A tryptophan sits just ahead of the active-site cysteines of thioredoxin, offering a broad ring to any binding partner. The target here is a thioredoxin from Eubacteriales, and the binder is a nanobody.

Target sequence: MSAITITEENFTQKTKGSIPLLVDFWAPWCGYCRAIAPAVEQLAQDYESRIIVGKINIDEQMKIAEKYQIMTIPTLILFKDGNASQPLVAPKNRSQIETWLKEQGVQLD

Starting nanobody: QVQLVESGGALVQPGGSLRLSCAASGFTVINEAMRWYRQAPGKEREWVAGMDAVDGFASYEDSVKGRFTISRDDARNTVYLQMNSLKPEDTAVYYCNVIERPRYWGQGTQVTVSS

Here is the predicted structure of the unmutated complex.
């Protein structure tokens, strides 16, 4: 399953599903966001039964970005039962994201 | 103290050009991701362009791509928006913004494109 686009229209529904939602806060001009994007997409495919992966363009979704105080990108937040995790700021690779997901209680095996 | 002062807005005819300036103080523009937004009457503020600090890569909203160029002058601590082939739909107050202070907005500069 590929990463899905999150907007104000679907945010509430997608954050309250039974499967945790991993959100990648990004922007088109962001070099680090482009560098991590393949890892984020691969996680969406490899763990499709464990997580849903969503992407929020912070420039287009200013109200959501403000709500979660996004001041550095990329930033990942896991939503479970409508509750936001602590952010993972500027992950450098897939392994850092996987380690962090396990710390949040996500079963990846 | 972070301050952003936009200038260069004017009344221009369709097809004209303008260069907007965003003078920054309290931080160094070369170290920050800088963005331009605009707000037309009765509409929400919308993103126009952004430039990454790391490699200076720029991206643009679709309707301005190929017409607008974001750039910076590190010696003047200033970010620019070169606007070419202006259209009536570009009429708006233009704001610059630094990502690390996302809620900070200056007064903006009014661009009006009218025949």
């Amino acid at each position: 399953m590929s990463a899905i686009t999150i907007t104000e229209e679907n945010f509430t529904q997608k954050t309250k599903g039974s499967i945790p939602l991993l959100v990648d806060f990004w922007a088109p001009w962001c070099g680090y966001c482009r560098a991590i994007a393949p890892a984020v997409e691969q996680l969406a495919q490899d763990y499709e039964s464990r997580i849903i992966v969503g992407k929020i363009n912070i420039d287009e979704q200013m109200k959501i970005a403000e709500k979660y105080q996004i001041m550095t990108i990329p930033t990942l937040i896991l939503f479970k039962d409508g509750n936001a995790s602590q952010p993972l700021v500027a992950p450098k690779n897939r392994s850092q994201i996987e380690t962090w997901l396990k710390e949040q209680g996500v079963q990846l095996d | 103290q972070v301050q952003l002062v936009e200038s260069g807005g004017a009344l221009v005819q369709p097809g004209g050009s303008l260069r907007l300036s965003c003078a920054a103080s309290g931080f160094t523009v070369i170290n920050e991701a800088m963005r331009w937004y605009r707000q037309a009457p009765g509409k929400e503020r919308e993103w126009v362009a952004g430039m990454d600090a790391v490699d200076g890569f720029a991206s643009y909203e679709d309707s301005v791509k190929g017409r607008f160029t974001i750039s910076r002058d590190d010696a003047r601590n200033t970010v620019y928006l070169q606007m070419n082939s202006l259209k009536p739909e570009d009429t708006a107050v233009y704001y610059c913004n630094v990502i690390e202070r996302p809620r900070y907005w200056g007064q903006g500069t009014q661009v009006t494109v009218s025949s």

Nothing is measured in a lab: every structure and outcome is a computed prediction. Residues are numbered sequentially along each chain, not by an antibody scheme.

The tryptophan is the target's W29, and all three CDR loops touch it at the start. The binder's framework reaches the target's D59 and M62. Each round changes the parent, the best binder so far, and is compared with it.

## Round 1: D52E and S59N

What is the predicted verdict on D52E with S59N? Strongly detrimental. In the parent's CDR2, D52 touches the target's W29 and C30 and hydrogen-bonds to the G31 backbone, while S59 rests on P28 and W29. The variant cannot be placed reliably. Both side chains grow, but neither can be blamed alone.

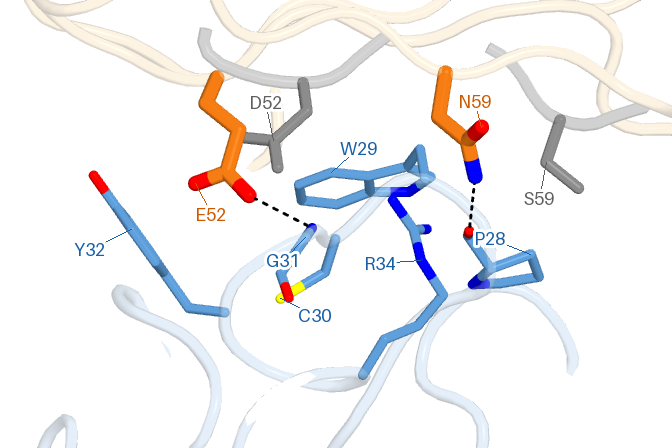
D52E and S59N near the target's P28, W29 and G31, with old side chains gray, new ones orange and target residues blue. Throughout, dashed lines are the polar contacts of just the one model drawn; only those that persist from model to model count as bonds in the text.

## Round 2: A33W

Is it true that A33W would impair recognition of the target? True, and severely, the prediction says. The methyl group of A33 in CDR1 lies against the target's W29. With tryptophan there, no dependable complex emerges, probably because a second large ring has no room.

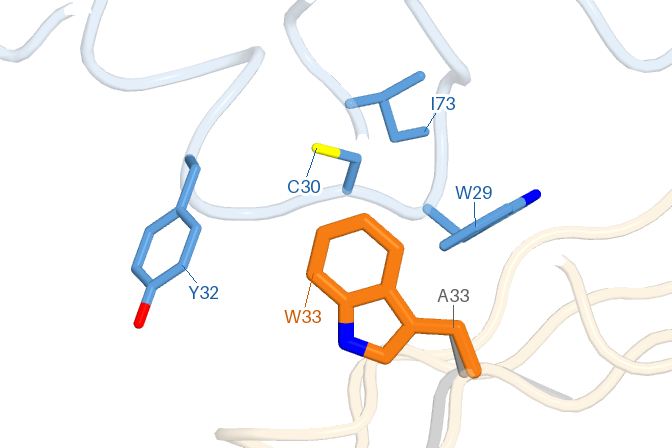
A33W beside the target's W29, C30 and Y32.

## Round 3: D55E and F57T

Does D55E with F57T improve predicted binding? No, it is a large regression. In CDR2, D55 only grazes the target's R34, whereas F57 lies against both W29 and R34. The variant's position is uncertain. Losing the aromatic ring is the likelier cause, though the changes are not separated.

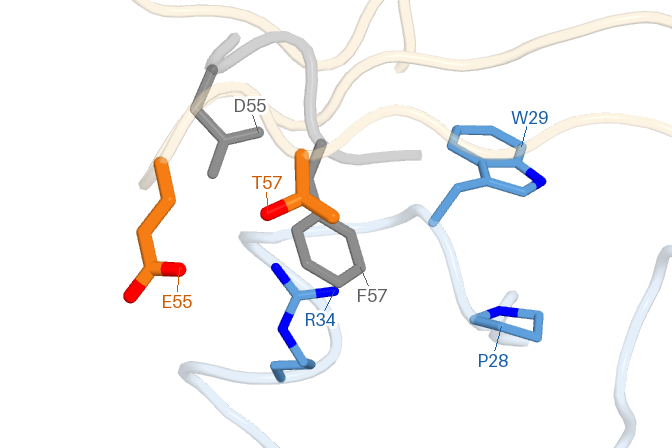
D55E and F57T near the target's W29 and R34.

## Round 4: S59W

Is predicted binding lower or higher after S59W? Lower. Tryptophan touches the same target residues as serine, P28 and W29. The added bulk finds no new partner, and the hydroxyl is gone.

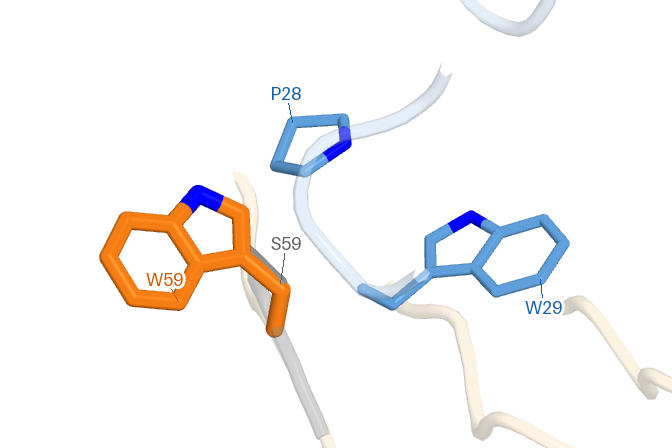
S59W beside the target's P28 and W29.

## Round 5: I99L and E100M

Are I99L and E100M expected to make the binder stickier? Yes, stickier, and this variant becomes the parent. In CDR3, I99 touches the target's W29, I58, M71 and I73, while leucine keeps only I58 and M71. Position 100 skims M71 before and after. The contacts do not explain the gain, though removing a charge near a greasy patch may help.

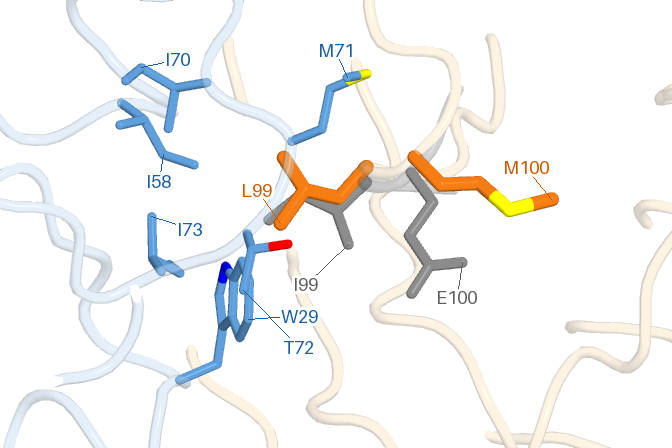
I99L and E100M near the target's W29, I58, M71 and I73.

## Round 6: P102L

How does P102L fare in the prediction? It is detrimental. P102 in CDR3 rests on the target's M71, but leucine lies against A65 and E66 instead. Trading methionine for a partly charged surface may suit this oily side chain poorly.

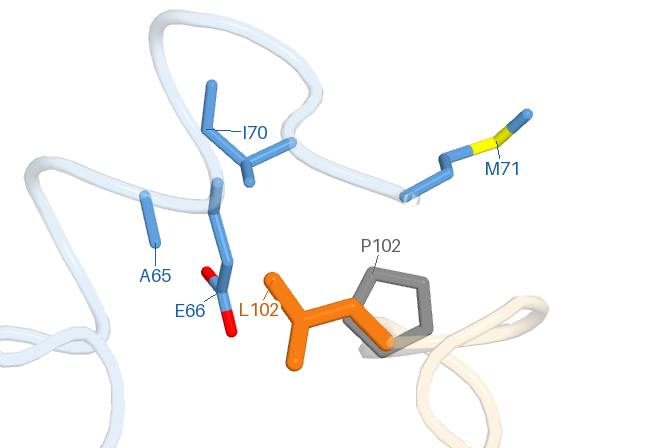
P102L near the target's A65, E66 and M71.

## Round 7: F57W and S59T

Would F57W with S59T impair predicted recognition? Yes, it would. Position 57 still touches the target's W29 and R34, and position 59 still touches P28 and W29. Both side chains grow without gaining partners, and the contacts do not reveal which is responsible.

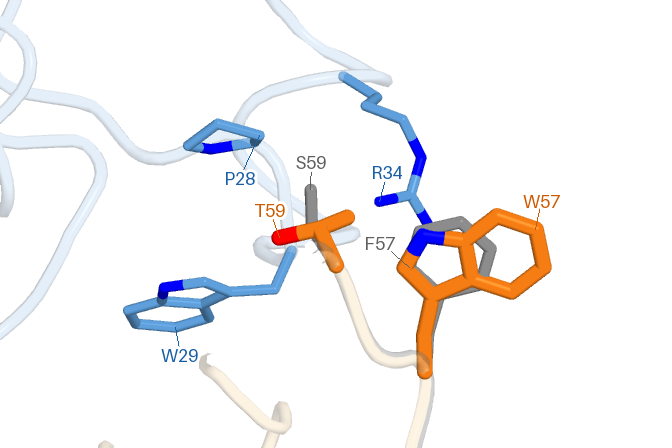
F57W and S59T beside the target's P28, W29 and R34.

## Round 8: A58F

Is A58F an improvement in modelled binding? No, a regression. The binder's A58 in CDR2 hardly reaches the target's W29, and phenylalanine only brushes W29 and R34. Its neighbour F57 gains contact with the target's G31, which leaves the decline without a clear explanation.

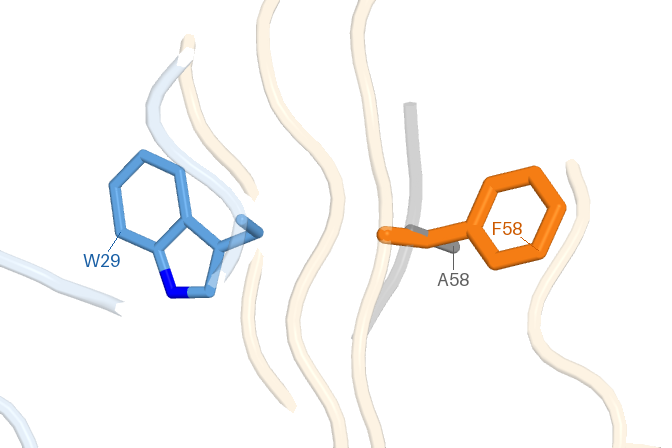
A58F near the target's W29.

## Round 9: L99N

Does computed binding fall or rise with L99N? It falls sharply. Leucine nestles against the target's I58 and M71, whereas asparagine touches W29 and hydrogen-bonds to the M71 backbone. The binder's R101 replaces P102 against M71, and S59 gains a bond to the W29 backbone. The new hydrogen bonds apparently cannot make up for a polar group in hydrophobic surroundings.

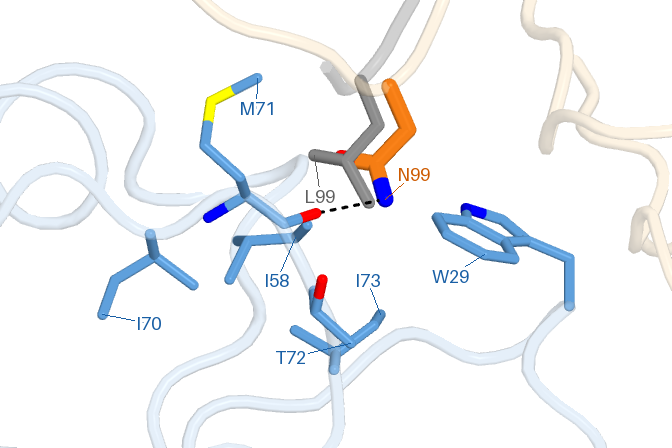
L99N among the target's W29, I58 and M71.

## Round 10: A33V and G50W

Should A33V with G50W give a stickier binder? No, a far less sticky one is predicted. The parent's A33 touches the target's W29, and G50 in CDR2 just skirts it. No trustworthy arrangement is found for the variant. These small residues probably leave space for W29, and enlarging both may fill it.

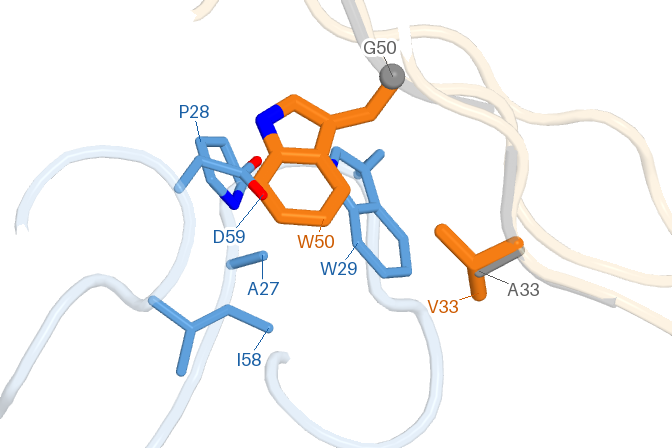
A33V and G50W laid onto the parent's pose, near the target's P28, W29 and D59.

## Round 11: R103N

What is the computed verdict on R103N? Neutral, so the parent keeps its arginine. Either side chain at this CDR3 position rests against the target's E66, suggesting that the positive charge adds little in this parent.

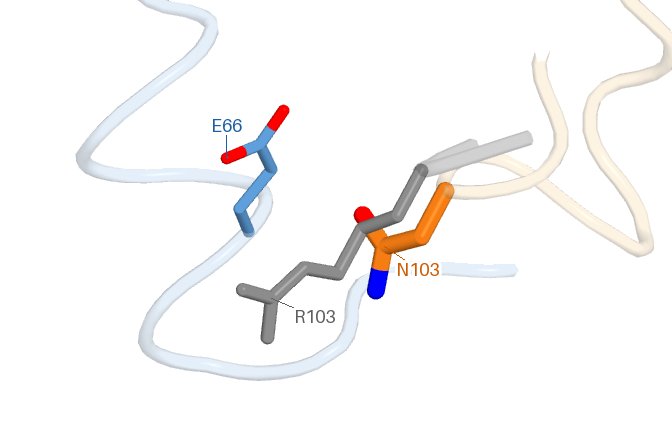
R103N beside the target's E66.

## Round 12: R35D and L99F

Is it true that R35D with L99F would impair recognition? True, heavily so in the prediction. The parent's R35 in CDR1 lies on the target's W29 and forms a salt bridge with D59, while L99 meets I58 and M71. The variant has no convincing placement. Aspartate would plausibly repel D59, and phenylalanine may add crowding.

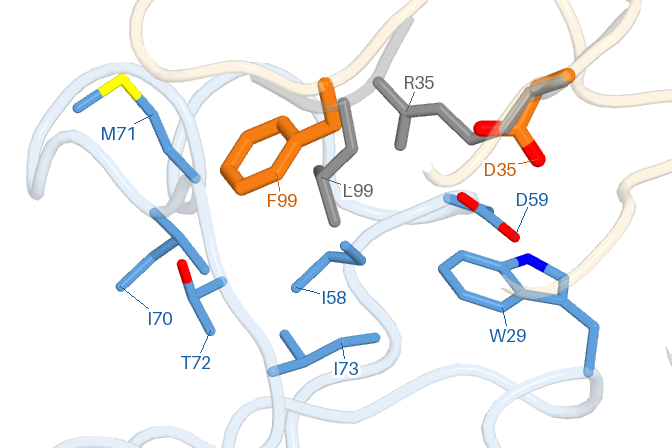
R35D and L99F laid onto the parent's pose, near the target's W29, I58, D59 and M71.

## Round 13: D52M and S59Q

Does D52M with S59Q represent a predicted improvement? No, a steep regression. Methionine touches the target's W29 and Y32 but gives up aspartate's C30 contact and G31 hydrogen bond. Glutamine keeps serine's partners, P28 and W29. The binder's W47 gains P28, while P102 loses M71. The missing hydrogen bond is a reasonable suspect, though it is not isolated.

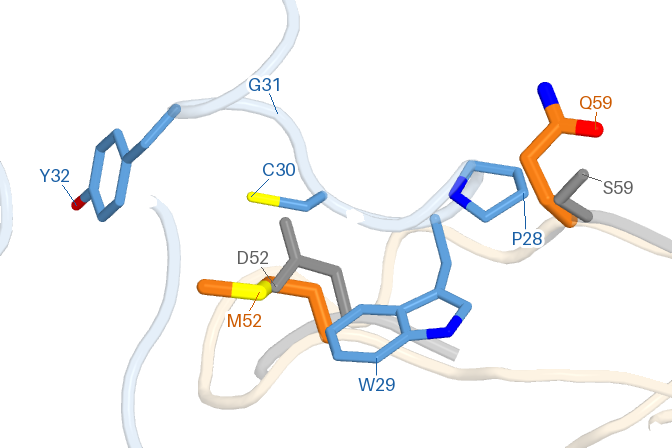
D52M and S59Q near the target's P28, W29, G31 and Y32.

## Round 14: A33G and M100E

Is binding expected to be lower or higher after A33G with M100E? Lower. Without alanine's methyl group, position 33 nearly loses the target's W29. The restored glutamate at 100 only skims M71, as methionine does. Either looser packing or the returning charge could be responsible.

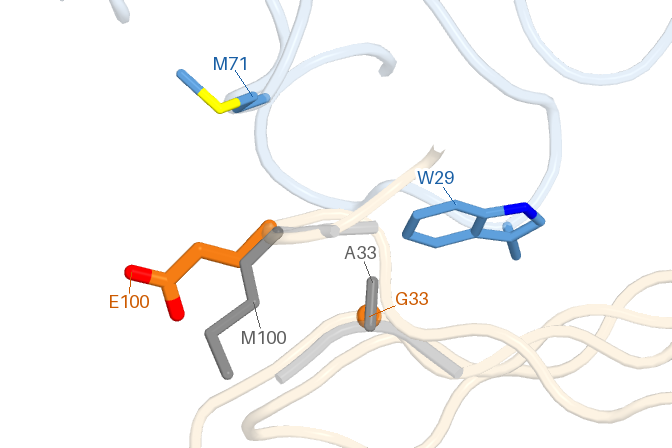
A33G and M100E near the target's W29 and M71.

## Round 15: R35H

Does R35H make the modelled binder stickier? No, much less sticky. Arginine both covers the target's W29 and pairs with D59, and with histidine no reliable complex forms. Shorter and mostly uncharged, histidine probably cannot do both jobs.

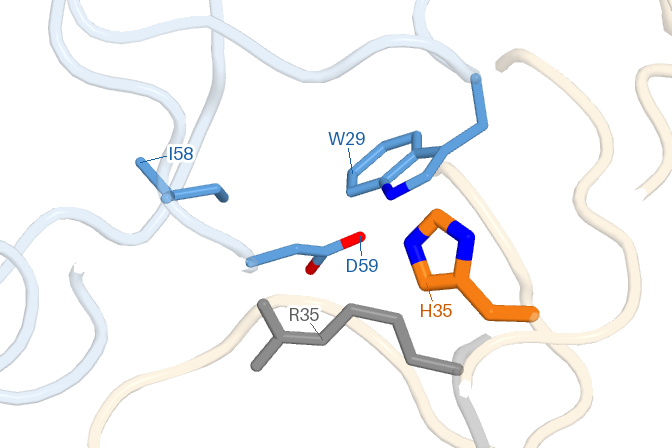
R35H near the target's W29, I58 and D59.

## Round 16: D52F

What verdict does the prediction give D52F? Strongly detrimental. Phenylalanine keeps contact with the target's W29 but loses C30 and the G31 hydrogen bond. With the earlier glutamate and methionine variants, this suggests a need for a short hydrogen-bond acceptor.

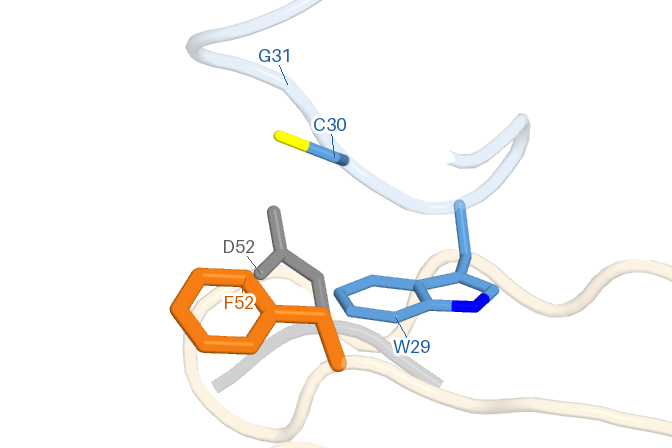
D52F beside the target's W29, C30 and G31.

## Round 17: P102R

Would P102R impair recognition of the target? No, recognition is predicted to improve, and the change is kept. Proline rests on the target's M71, yet arginine makes no lasting contact. Elsewhere, the binder's R35 and Y37 settle against the target's D59, W47 loses its hydrogen bond to D59 but gains P28, and L99 leaves I58 and M71. The benefit seems indirect, perhaps from a rearranged CDR3.

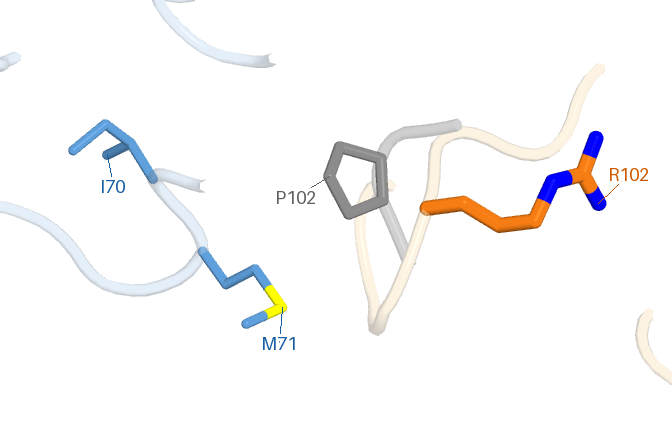
P102R near the target's I70 and M71.

## What this target wants

The best design carries I99L, E100M and P102R. It is predicted to bind far better than the start, with a confidently modelled interface.

Final nanobody: QVQLVESGGALVQPGGSLRLSCAASGFTVINEAMRWYRQAPGKEREWVAGMDAVDGFASYEDSVKGRFTISRDDARNTVYLQMNSLKPEDTAVYYCNVLMRRRYWGQGTQVTVSS

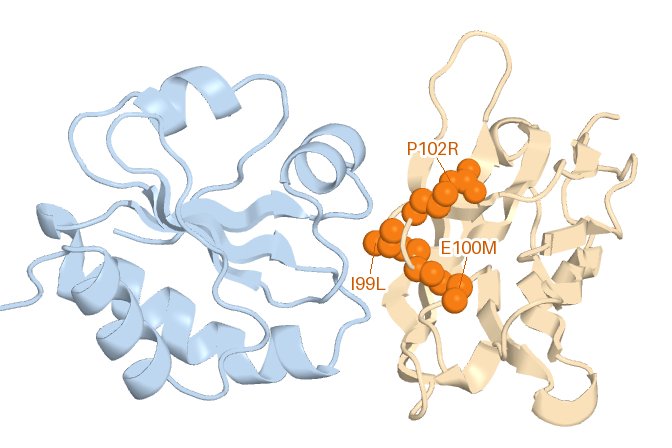
The final complex, with the target pale blue, the binder pale orange and side chains that differ from the start as orange spheres.

The predictions favor a close fit around the target's W29. That means alanine at binder position 33, phenylalanine at 57 against W29 and R34, and probably small residues at 50 and 58. A short aspartate at 52 and serine at 59 hydrogen-bond to the target's G31 and P28 backbones, respectively.

They also favor arginine at binder position 35, linking the target's W29 and D59. In the final model, the binder's Y37, W47 and R103 also meet D59, with R103 now forming a salt bridge, while Y37, R103 and W105 cover the target's M62.

The gains come from CDR3, where leucine at 99 with methionine at 100 and arginine at 102 are favored, although none of them holds a firm final contact. The predictions argue against added bulk around W29, asparagine at 99, leucine at 102, and replacing the binder's R35 or D52.